# Side-chain edits in a nanobody against an HD domain protein

The target is an HD domain-containing protein from Flavobacteriaceae. Its site is largely helical and mixes hydrophobic residues with charged ones, most of them basic.

Target sequence: METIIRKTKIHCIGLLLRSRCGSLPFHNVGHTVEVYENVLKIGMYGGRNLEDLEPVLLAALFHDTGYTTVFKGHEDMSVIEANHFLAANKYPVPQTVSVIGCINATKMPQQPKMPLENIICDADLFHLGTGSFWKKNNMLRTELAKFQGLNYSISDWNTLNIKFLENHRFCTSYGVDILEPVKQEHLKELKSNREKIQHP

Starting nanobody: QVQLQESGGGLVQAGGSLRLSCAGSGRTLSGFLMAWFRQAPGKEREFVSSISPSGSDIVYRDSVKGRFTIARDNAANAVYLQMNSLKPEDTAVYYCAAVDIDRMRQYWGQGTQVTVSS

Here is the predicted structure of the unmutated complex.
């Protein structure tokens, strides 16, 4: 007998792999896997077990499935995928509401209202507070240019990222304790790069 | 650790058939989602077909539906792609991919060349 988590992994990973998300630089299968693993890290640091985390683990698997069909508004399409799949598997309605709330919380700008929503928001932006920031940041710039026609100069991209990091705040204890210090180092480096661009 | 080895590629005339095989070693493939991808020169890699761990969910790229058939043989630890009614646009390197669902890890073969002459 398969668990709902395993059924959802097969469904969502299969959808992503078969679509353009199998080859997108940033919003790919690897990103969904990382968000799932980051939910576990963040949630367990905060004292939650697997049963407590089940709705937000499901949300992590679904949250970018809308990218298979649209770029703008992908979270709404992800909600549709989650509703259909969970209803077909007779997942309880109260927990389904929690899954949907977590998916919606990943919309930018992030405004989580519930503890599990805090977890997925920090999990989705985990890279801001890690050594992979620069690699993933470049992947996102490449994806915007190649797949959405959004071309930013180095100067504009730098300015946009400074503004984004200044306005962003991690919401969980893991985010505040572990990720925020590293994010601040990246922000300092972005500001240093802005000075080099302006005063070569 | 999983290793995947594709075989069965080659040169075939348009309208012909080929059967690709993907043999797994190191671990059984029975719990894996298996897929075929292809990449033509100068193009991005594209999805061709997938089969779920149980074999109950099979998906094809629209352009190969009715021509290609994916199958798994867990006793042989292998996955196959039967390609019929081949067209020059099917010319590509074909890659086998395996996804360990429980660990969410992807494994890729080195590819086998399929060339369809007009």
């Amino acid at each position: 007998m398969e668990t709902i988590i395993r059924k959802t992994k097969i469904h969502c990973i299969g959808l992503l792999l078969r679509s353009r998300c199998g080859s997108l630089p940033f919003h790919n299968v690897g990103h969904t896997v990382e968000v799932y693993e980051n939910v576990l890290k963040i949630g367990m640091y905060g004292g939650r077990n697997l049963e407590d985390l089940e709705p937000v683990l499901l949300a992590a698997l679904f949250h970018d499935t809308g990218y298979t069909t649209v770029f703008k508004g992908h979270e709404d399409m992800s909600v549709i995928e989650a509703n259909h799949f969970l209803a077909a598997n007779k997942y309880p309605v109260p927990q389904t509401v929690s899954v949907i709330g977590c998916i919606n919380a990943t919309k930018m700008p992030q405004q989580p209202k519930m503890p599990l929503e805090n977890i997925i928001c920090d999990a989705d932006l985990f890279h801001l507070g890690t050594g992979s920031f620069w690699k993933k940041n470049n992947m996102l710039r490449t994806e915007l240019a190649k797949f959405q026609g959004l071309n930013y100069s180095i100067s504009d991209w730098n300015t946009l990222n400074i503004k984004f990091l200044e306005n962003h705040r991690f919401c969980t204890s893991y985010g505040v304790d572990i990720l925020e210090p590293v994010k601040q180092e990246h922000l300092k480096e972005l500001k240093s790069n802005r000075e080099k661009i302006q005063h070569p | 650790q999983v290793q995947l080895q594709e075989s069965g590629g080659g040169l075939v005339q348009a309208g012909g058939s080929l059967r690709l095989s993907c043999a797994g070693s190191g671990r059984t493939l029975s719990g894996f989602l298996m897929a075929w991808f292809r990449q033509a020169p100068g193009k991005e890699r594209e999805f061709v077909s997938s089969i779920s761990p149980s074999g109950s969910d099979i998906v094809y790229r629209d352009s190969v539906k009715g021509r290609f058939t994916i199958a798994r043989d867990n006793a042989a630890n292998a996955v196959y792609l039967q390609m019929n009614s081949l067209k020059p646009e099917d010319t590509a390197v074909y890659y086998c991919a395996a996804v360990d669902i429980d660990r969410m890890r992807q494994y890729w073969g080195q590819g086998t060349q399929v060339t369809v002459s007009s």

Numbering runs sequentially along each chain and follows no antibody scheme. All structures and outcomes are computed predictions, with no experimental confirmation. Each mutant is built from and compared with the reference, the best design up to that point.

## 1. Binder positions 53 and 104

Swapping in isoleucine in place of Pro53 and histidine in place of Met104 is predicted to leave a much weaker binder. In the reference, Pro53 of CDR2 rests on target Ile10, and Met104 of CDR3 lies against target Lys9, Ile13, Val33 and Tyr36. The mutant has no reliable pose. A rigid, polar ring may suit that surface less than flexible methionine, though either edit could be responsible.

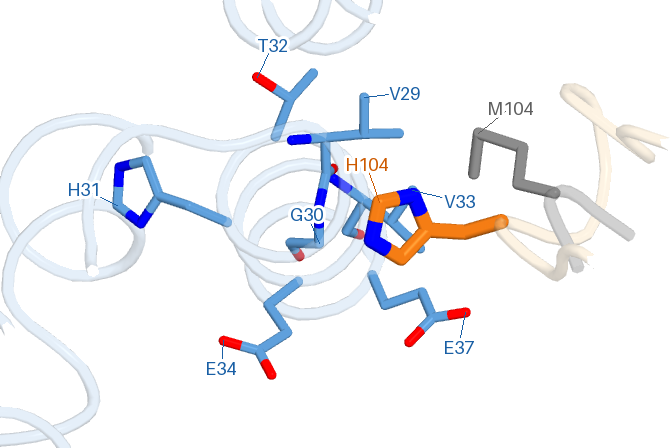
Histidine in place of Met104, overlaid on the reference pose near target Val33 and Glu37, with the old side chain gray, the new one orange and target residues blue. Dashes in these pictures mark polar contacts in a single prediction; some don't hold up in repeat predictions, and the text doesn't count them.

## 2. Binder positions 50 and 101

The mutant with glycine in place of Ser50 and leucine in place of Ile101 is a stronger predicted binder than the reference. Ser50 only grazes target Arg18, and glycine makes no lasting contact. Leu101 keeps isoleucine's packing on target Lys9 and Ile10, reaches Ile13 and adds a backbone hydrogen bond to Lys9.

Binder Leu33 gains target Ile13 and Leu17, and binder Phe37 gains Gly22. Broader hydrophobic packing may outweigh losing the Pro53 contact and binder Arg105's salt bridge to target Glu37. Both edits carry forward.

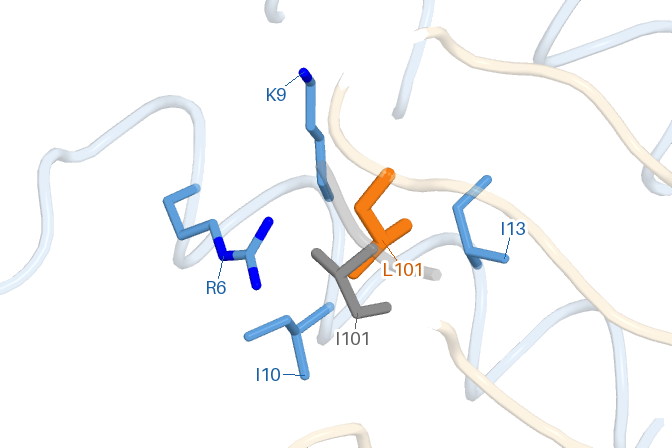
Leucine in place of Ile101, with target Lys9, Ile10 and Ile13.

## 3. Binder positions 33 and 104

With alanine in place of Leu33 and glycine in place of Met104, predicted binding falls sharply. No dependable pose emerges. Both edits strip away hydrophobic bulk, probably uncovering target Ile13 and Leu17 beside CDR1 and Val33 and Tyr36 beside CDR3.

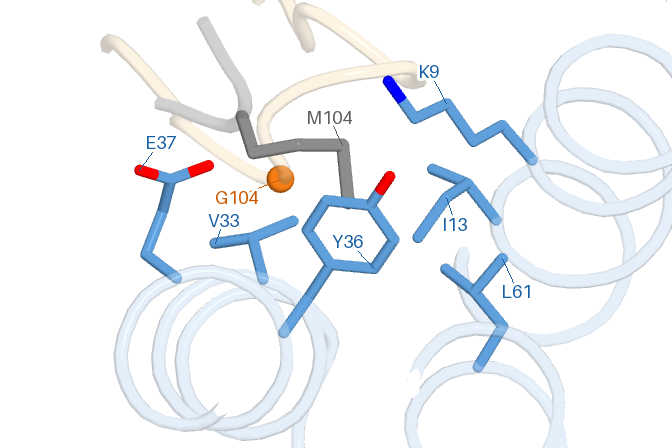
Glycine in place of Met104, overlaid on the reference pose near target Lys9, Val33 and Tyr36.

## 4. Binder position 33

Following an edit to aspartate in place of Leu33, the modelled complex is far less stable. Leucine covers target Ile13 and Leu17, whereas the mutant finds no convincing placement. This single edit suggests that the patch rejects a carboxylate, which is costly to bury without a polar partner.

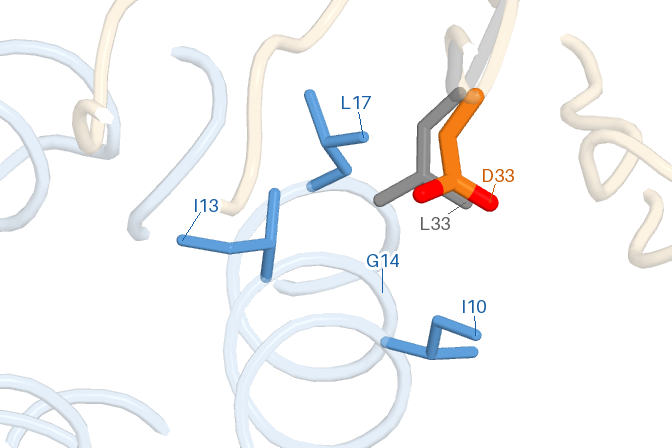
Aspartate in place of Leu33, overlaid on the reference pose near target Ile13 and Leu17.

## 5. Binder positions 99, 103 and 104

Introducing tyrosine in place of Val99, glutamate in place of Arg103 and serine in place of Met104 is expected to weaken binding greatly. The pose becomes uncertain. Tyrosine may crowd target Ile13 and Leu17, where valine fits, and glutamate may repel Glu37, which arginine skims. Serine is probably too small and polar to reproduce methionine's packing.

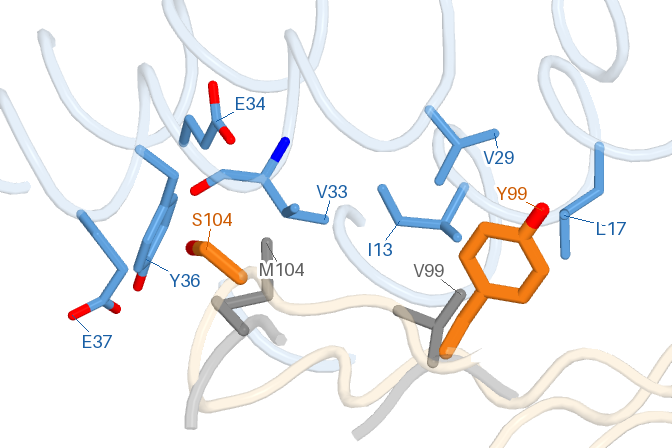
Serine in place of Met104 and tyrosine in place of Val99, overlaid on the reference pose near target Ile13, Leu17 and Val33.

## 6. Binder position 31

The mutant with asparagine in place of Gly31, set against the reference, is a stronger predicted binder. Glycine makes no stable contact, while the new CDR1 amide hydrogen-bonds to target Arg6. That bond plausibly explains the gain, even though binder Asp102 loses its salt bridge to Arg6 and Leu101 its packing on target Lys9. The edit is retained.

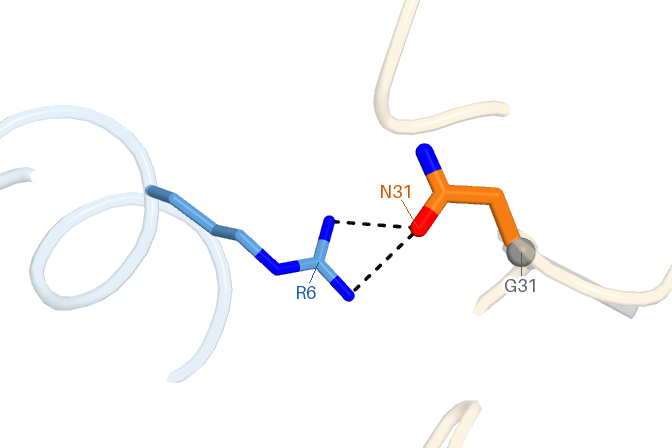
Asparagine in place of Gly31, with target Arg6.

## 7. Binder positions 31 and 59

With aspartate in place of Asn31 and methionine in place of Val59, computed binding drops steeply. Aspartate turns the hydrogen bond with target Arg6 into a salt bridge. Methionine, in CDR2, keeps valine's contact with target Arg18 and adds Gly14. These apparently favorable contacts do not explain the loss.

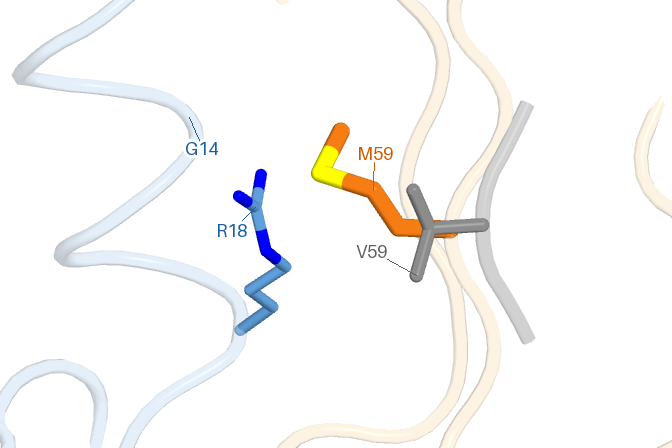
Methionine in place of Val59, with target Gly14 and Arg18.

## 8. Binder positions 33, 102 and 105

Following edits to phenylalanine in place of Leu33, phenylalanine in place of Asp102 and isoleucine in place of Arg105, the predicted complex is much less stable. No trustworthy pose results. Asp102 and Arg105 only brush target Lys9 and Val33, respectively. An aromatic ring at 33 may overfill the space beside target Ile13, but removing two charges could also disturb CDR3.

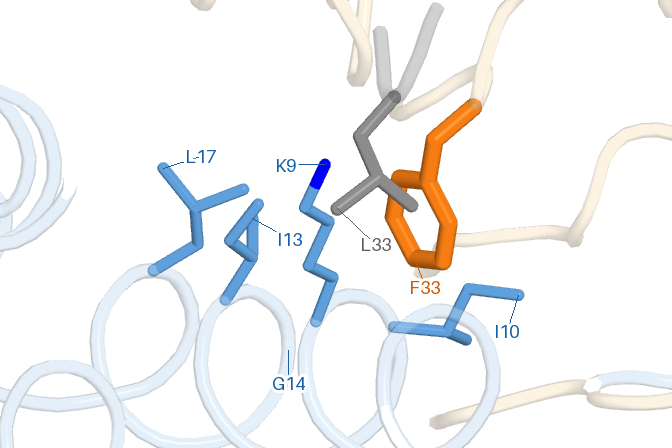
Phenylalanine in place of Leu33, with target Ile13, Gly14 and Leu17.

## 9. Binder positions 57, 105 and 106

Swapping in glutamate in place of Asp57, lysine in place of Arg105 and leucine in place of Gln106 gives a stronger predicted binder. Glu57 just reaches target Ile10, where aspartate has no steady contact, and Lys105 skims Val33 as arginine does. Leu106 trades glutamine's hydrogen bond to the target Gly30 backbone for packing on that residue, while keeping Val29. This nonpolar fit may help, although no edit is isolated. All three enter the reference.

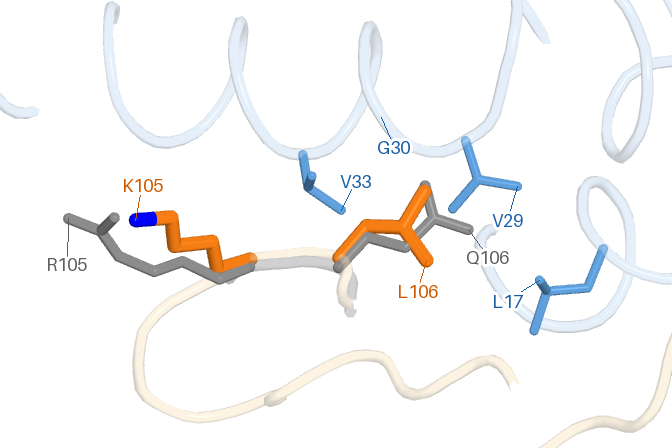
Leucine in place of Gln106 and lysine in place of Arg105, with target Val29, Gly30 and Val33.

## 10. Binder positions 33 and 59

The mutant with isoleucine in place of Leu33 and aspartate in place of Val59 is predicted to bind more strongly than the reference. Ile33 preserves the packing on target Ile13. Asp59 lies against target Arg18 as valine does and adds a salt bridge, a plausible but unseparated source of the gain. Framework Glu44 now meets target Lys146, while binder Leu106 loses Val29. Both edits are kept.

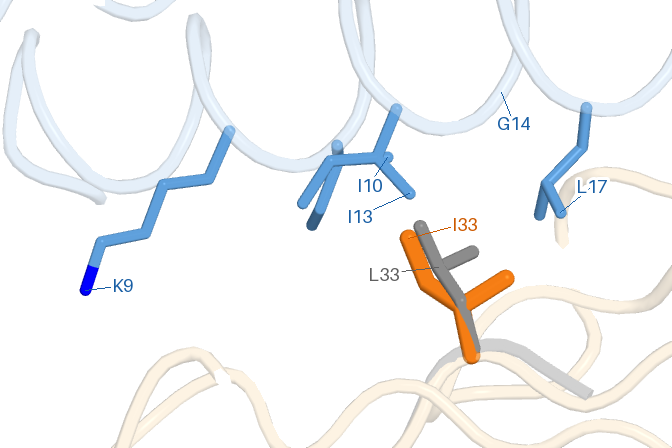
Isoleucine in place of Leu33, with target Ile10, Ile13 and Leu17.

## 11. Binder positions 103 and 104

With tyrosine in place of Arg103 and valine in place of Met104, modelled binding falls markedly. Tyrosine, like arginine, hardly reaches target Glu37. Valine keeps target Lys9, Val33 and Tyr36 but loses Ile13 and Glu37, and binder Glu44 leaves Lys146. Position 104 may therefore need length as well as hydrophobicity.

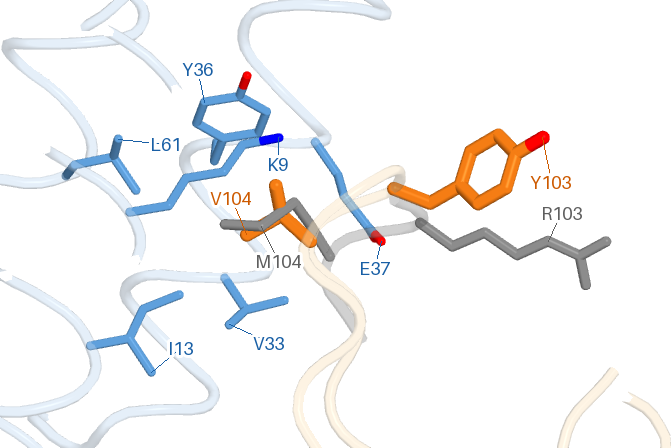
Valine in place of Met104 and tyrosine in place of Arg103, with target Ile13, Tyr36 and Glu37.

## 12. Binder positions 101 and 106

Following edits to proline in place of Leu101 and isoleucine in place of Leu106, the computed complex is far less stable. Its geometry is unresolved. Proline restricts the backbone and may disrupt both the hydrogen bond to target Lys9 and the packing on Ile10. Isoleucine's branching could also fit poorly against target Gly30.

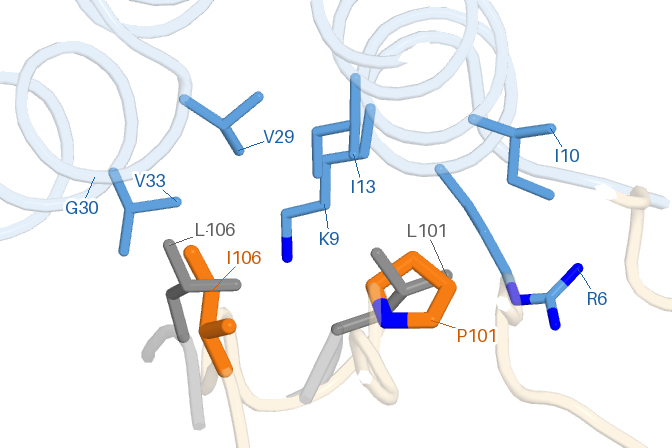
Proline in place of Leu101 and isoleucine in place of Leu106, with target Lys9, Ile10 and Gly30.

## 13. Binder positions 57 and 99

Introducing glutamine in place of Glu57 and isoleucine in place of Val99 leaves a much weaker predicted binder. Gln57 adds only glancing contacts with target Gly14 and Arg18, and Ile99 still meets Ile13. However, framework Phe37, Glu44 and Arg45 lose their respective contacts with target Gly22, Lys146 and Ser23. The extra bulk or lost charge may shift the whole nanobody.

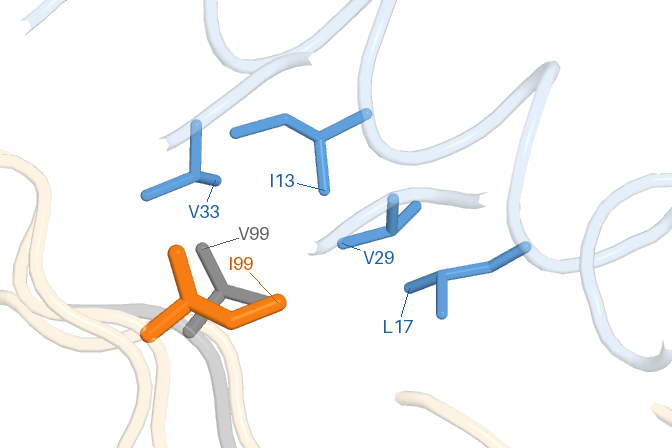
Isoleucine in place of Val99, with target Ile13 and Leu17.

## 14. Binder positions 101 and 103

The mutant with asparagine in place of Leu101 and asparagine in place of Arg103 is expected to bind far more weakly than the reference. It adopts no reliable pose. Since Arg103 scarcely meets target Glu37, the likelier cause is a polar amide replacing leucine against target Ile10.

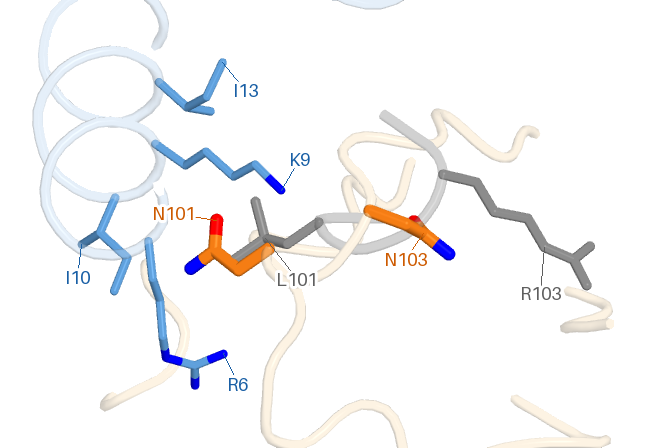
Asparagine in place of both Leu101 and Arg103, with target Lys9, Ile10 and Ile13.

## 15. Binder positions 31, 53 and 57

With tryptophan in place of Asn31, aspartate in place of Pro53 and methionine in place of Glu57, predicted binding falls substantially. Tryptophan gives up the hydrogen bond to target Arg6. Asp53 forms a salt bridge with that arginine but abandons target Ile10, which Pro53 again covers in this reference. Met57, like glutamate, only grazes Ile10. The new ion pair apparently cannot offset the losses.

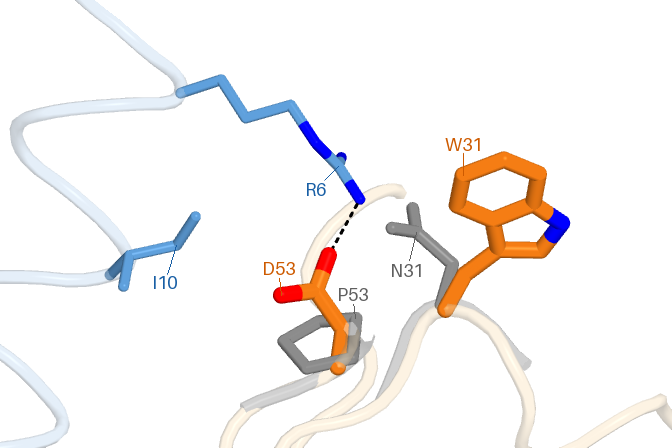
Aspartate in place of Pro53 and tryptophan in place of Asn31, with target Arg6 and Ile10.

## 16. Binder positions 59, 101 and 106

Following edits to asparagine in place of Asp59, asparagine in place of Leu101 and phenylalanine in place of Leu106, the modelled complex is much less stable. No credible pose remains. The edits remove the charge pairing with target Arg18, put a polar group beside Ile10 and add bulk at Gly30. Any of these could contribute.

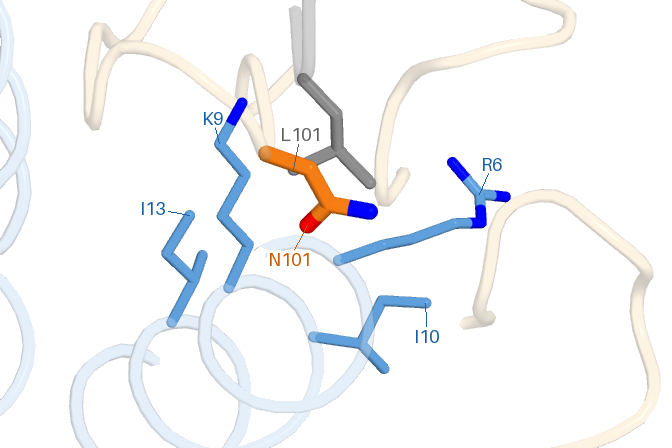
Asparagine in place of Leu101, overlaid on the reference pose near target Lys9, Ile10 and Ile13.

## The best design

Mutant 10 is the best overall, with a confidently modelled interface and far stronger predicted binding than the start. It carries Asn31, Ile33, Gly50, Glu57, Asp59, Leu101, Lys105 and Leu106.

Final sequence: QVQLQESGGGLVQAGGSLRLSCAGSGRTLSNFIMAWFRQAPGKEREFVSGISPSGSEIDYRDSVKGRFTIARDNAANAVYLQMNSLKPEDTAVYYCAAVDLDRMKLYWGQGTQVTVSS

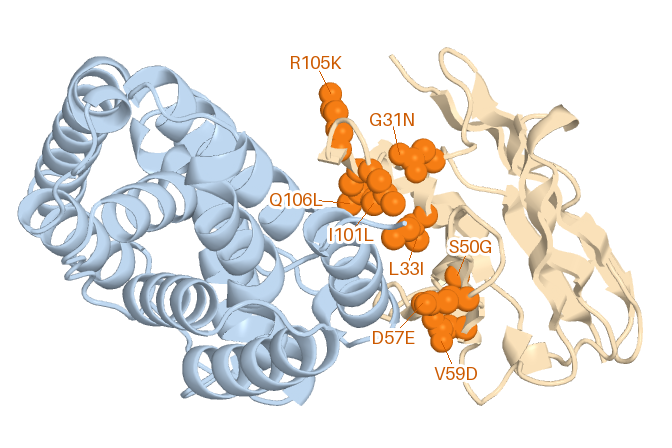
The final complex, with the target pale blue, the binder pale orange and side chains that differ from the start as orange spheres.

## What the target wants from a binder

The predictions favor aliphatic side chains over target Ile10, Ile13 and their neighbors: isoleucine or leucine at binder position 33, proline at 53, valine at 99 and leucine at 101. Long, flexible Met104 spans target Lys9, Ile13, Val33, Tyr36 and Glu37, and Leu106 rests on Gly30.

Polar partners are favored at the basic residues, with binder Asn31 at target Arg6, Asp59 at Arg18 and Glu44 at Lys146. The framework also contributes through Phe37 and Phe47 around target Leu17, and Arg45's backbone bond to Ser23.

The clearest thing to avoid is aspartate at 33. Combined edits also argue, less directly, against shortening Met104, enlarging Val99, and placing proline or asparagine at 101. An added salt bridge is no guarantee, since both mutants that introduce one to target Arg6 are predicted to bind far more weakly.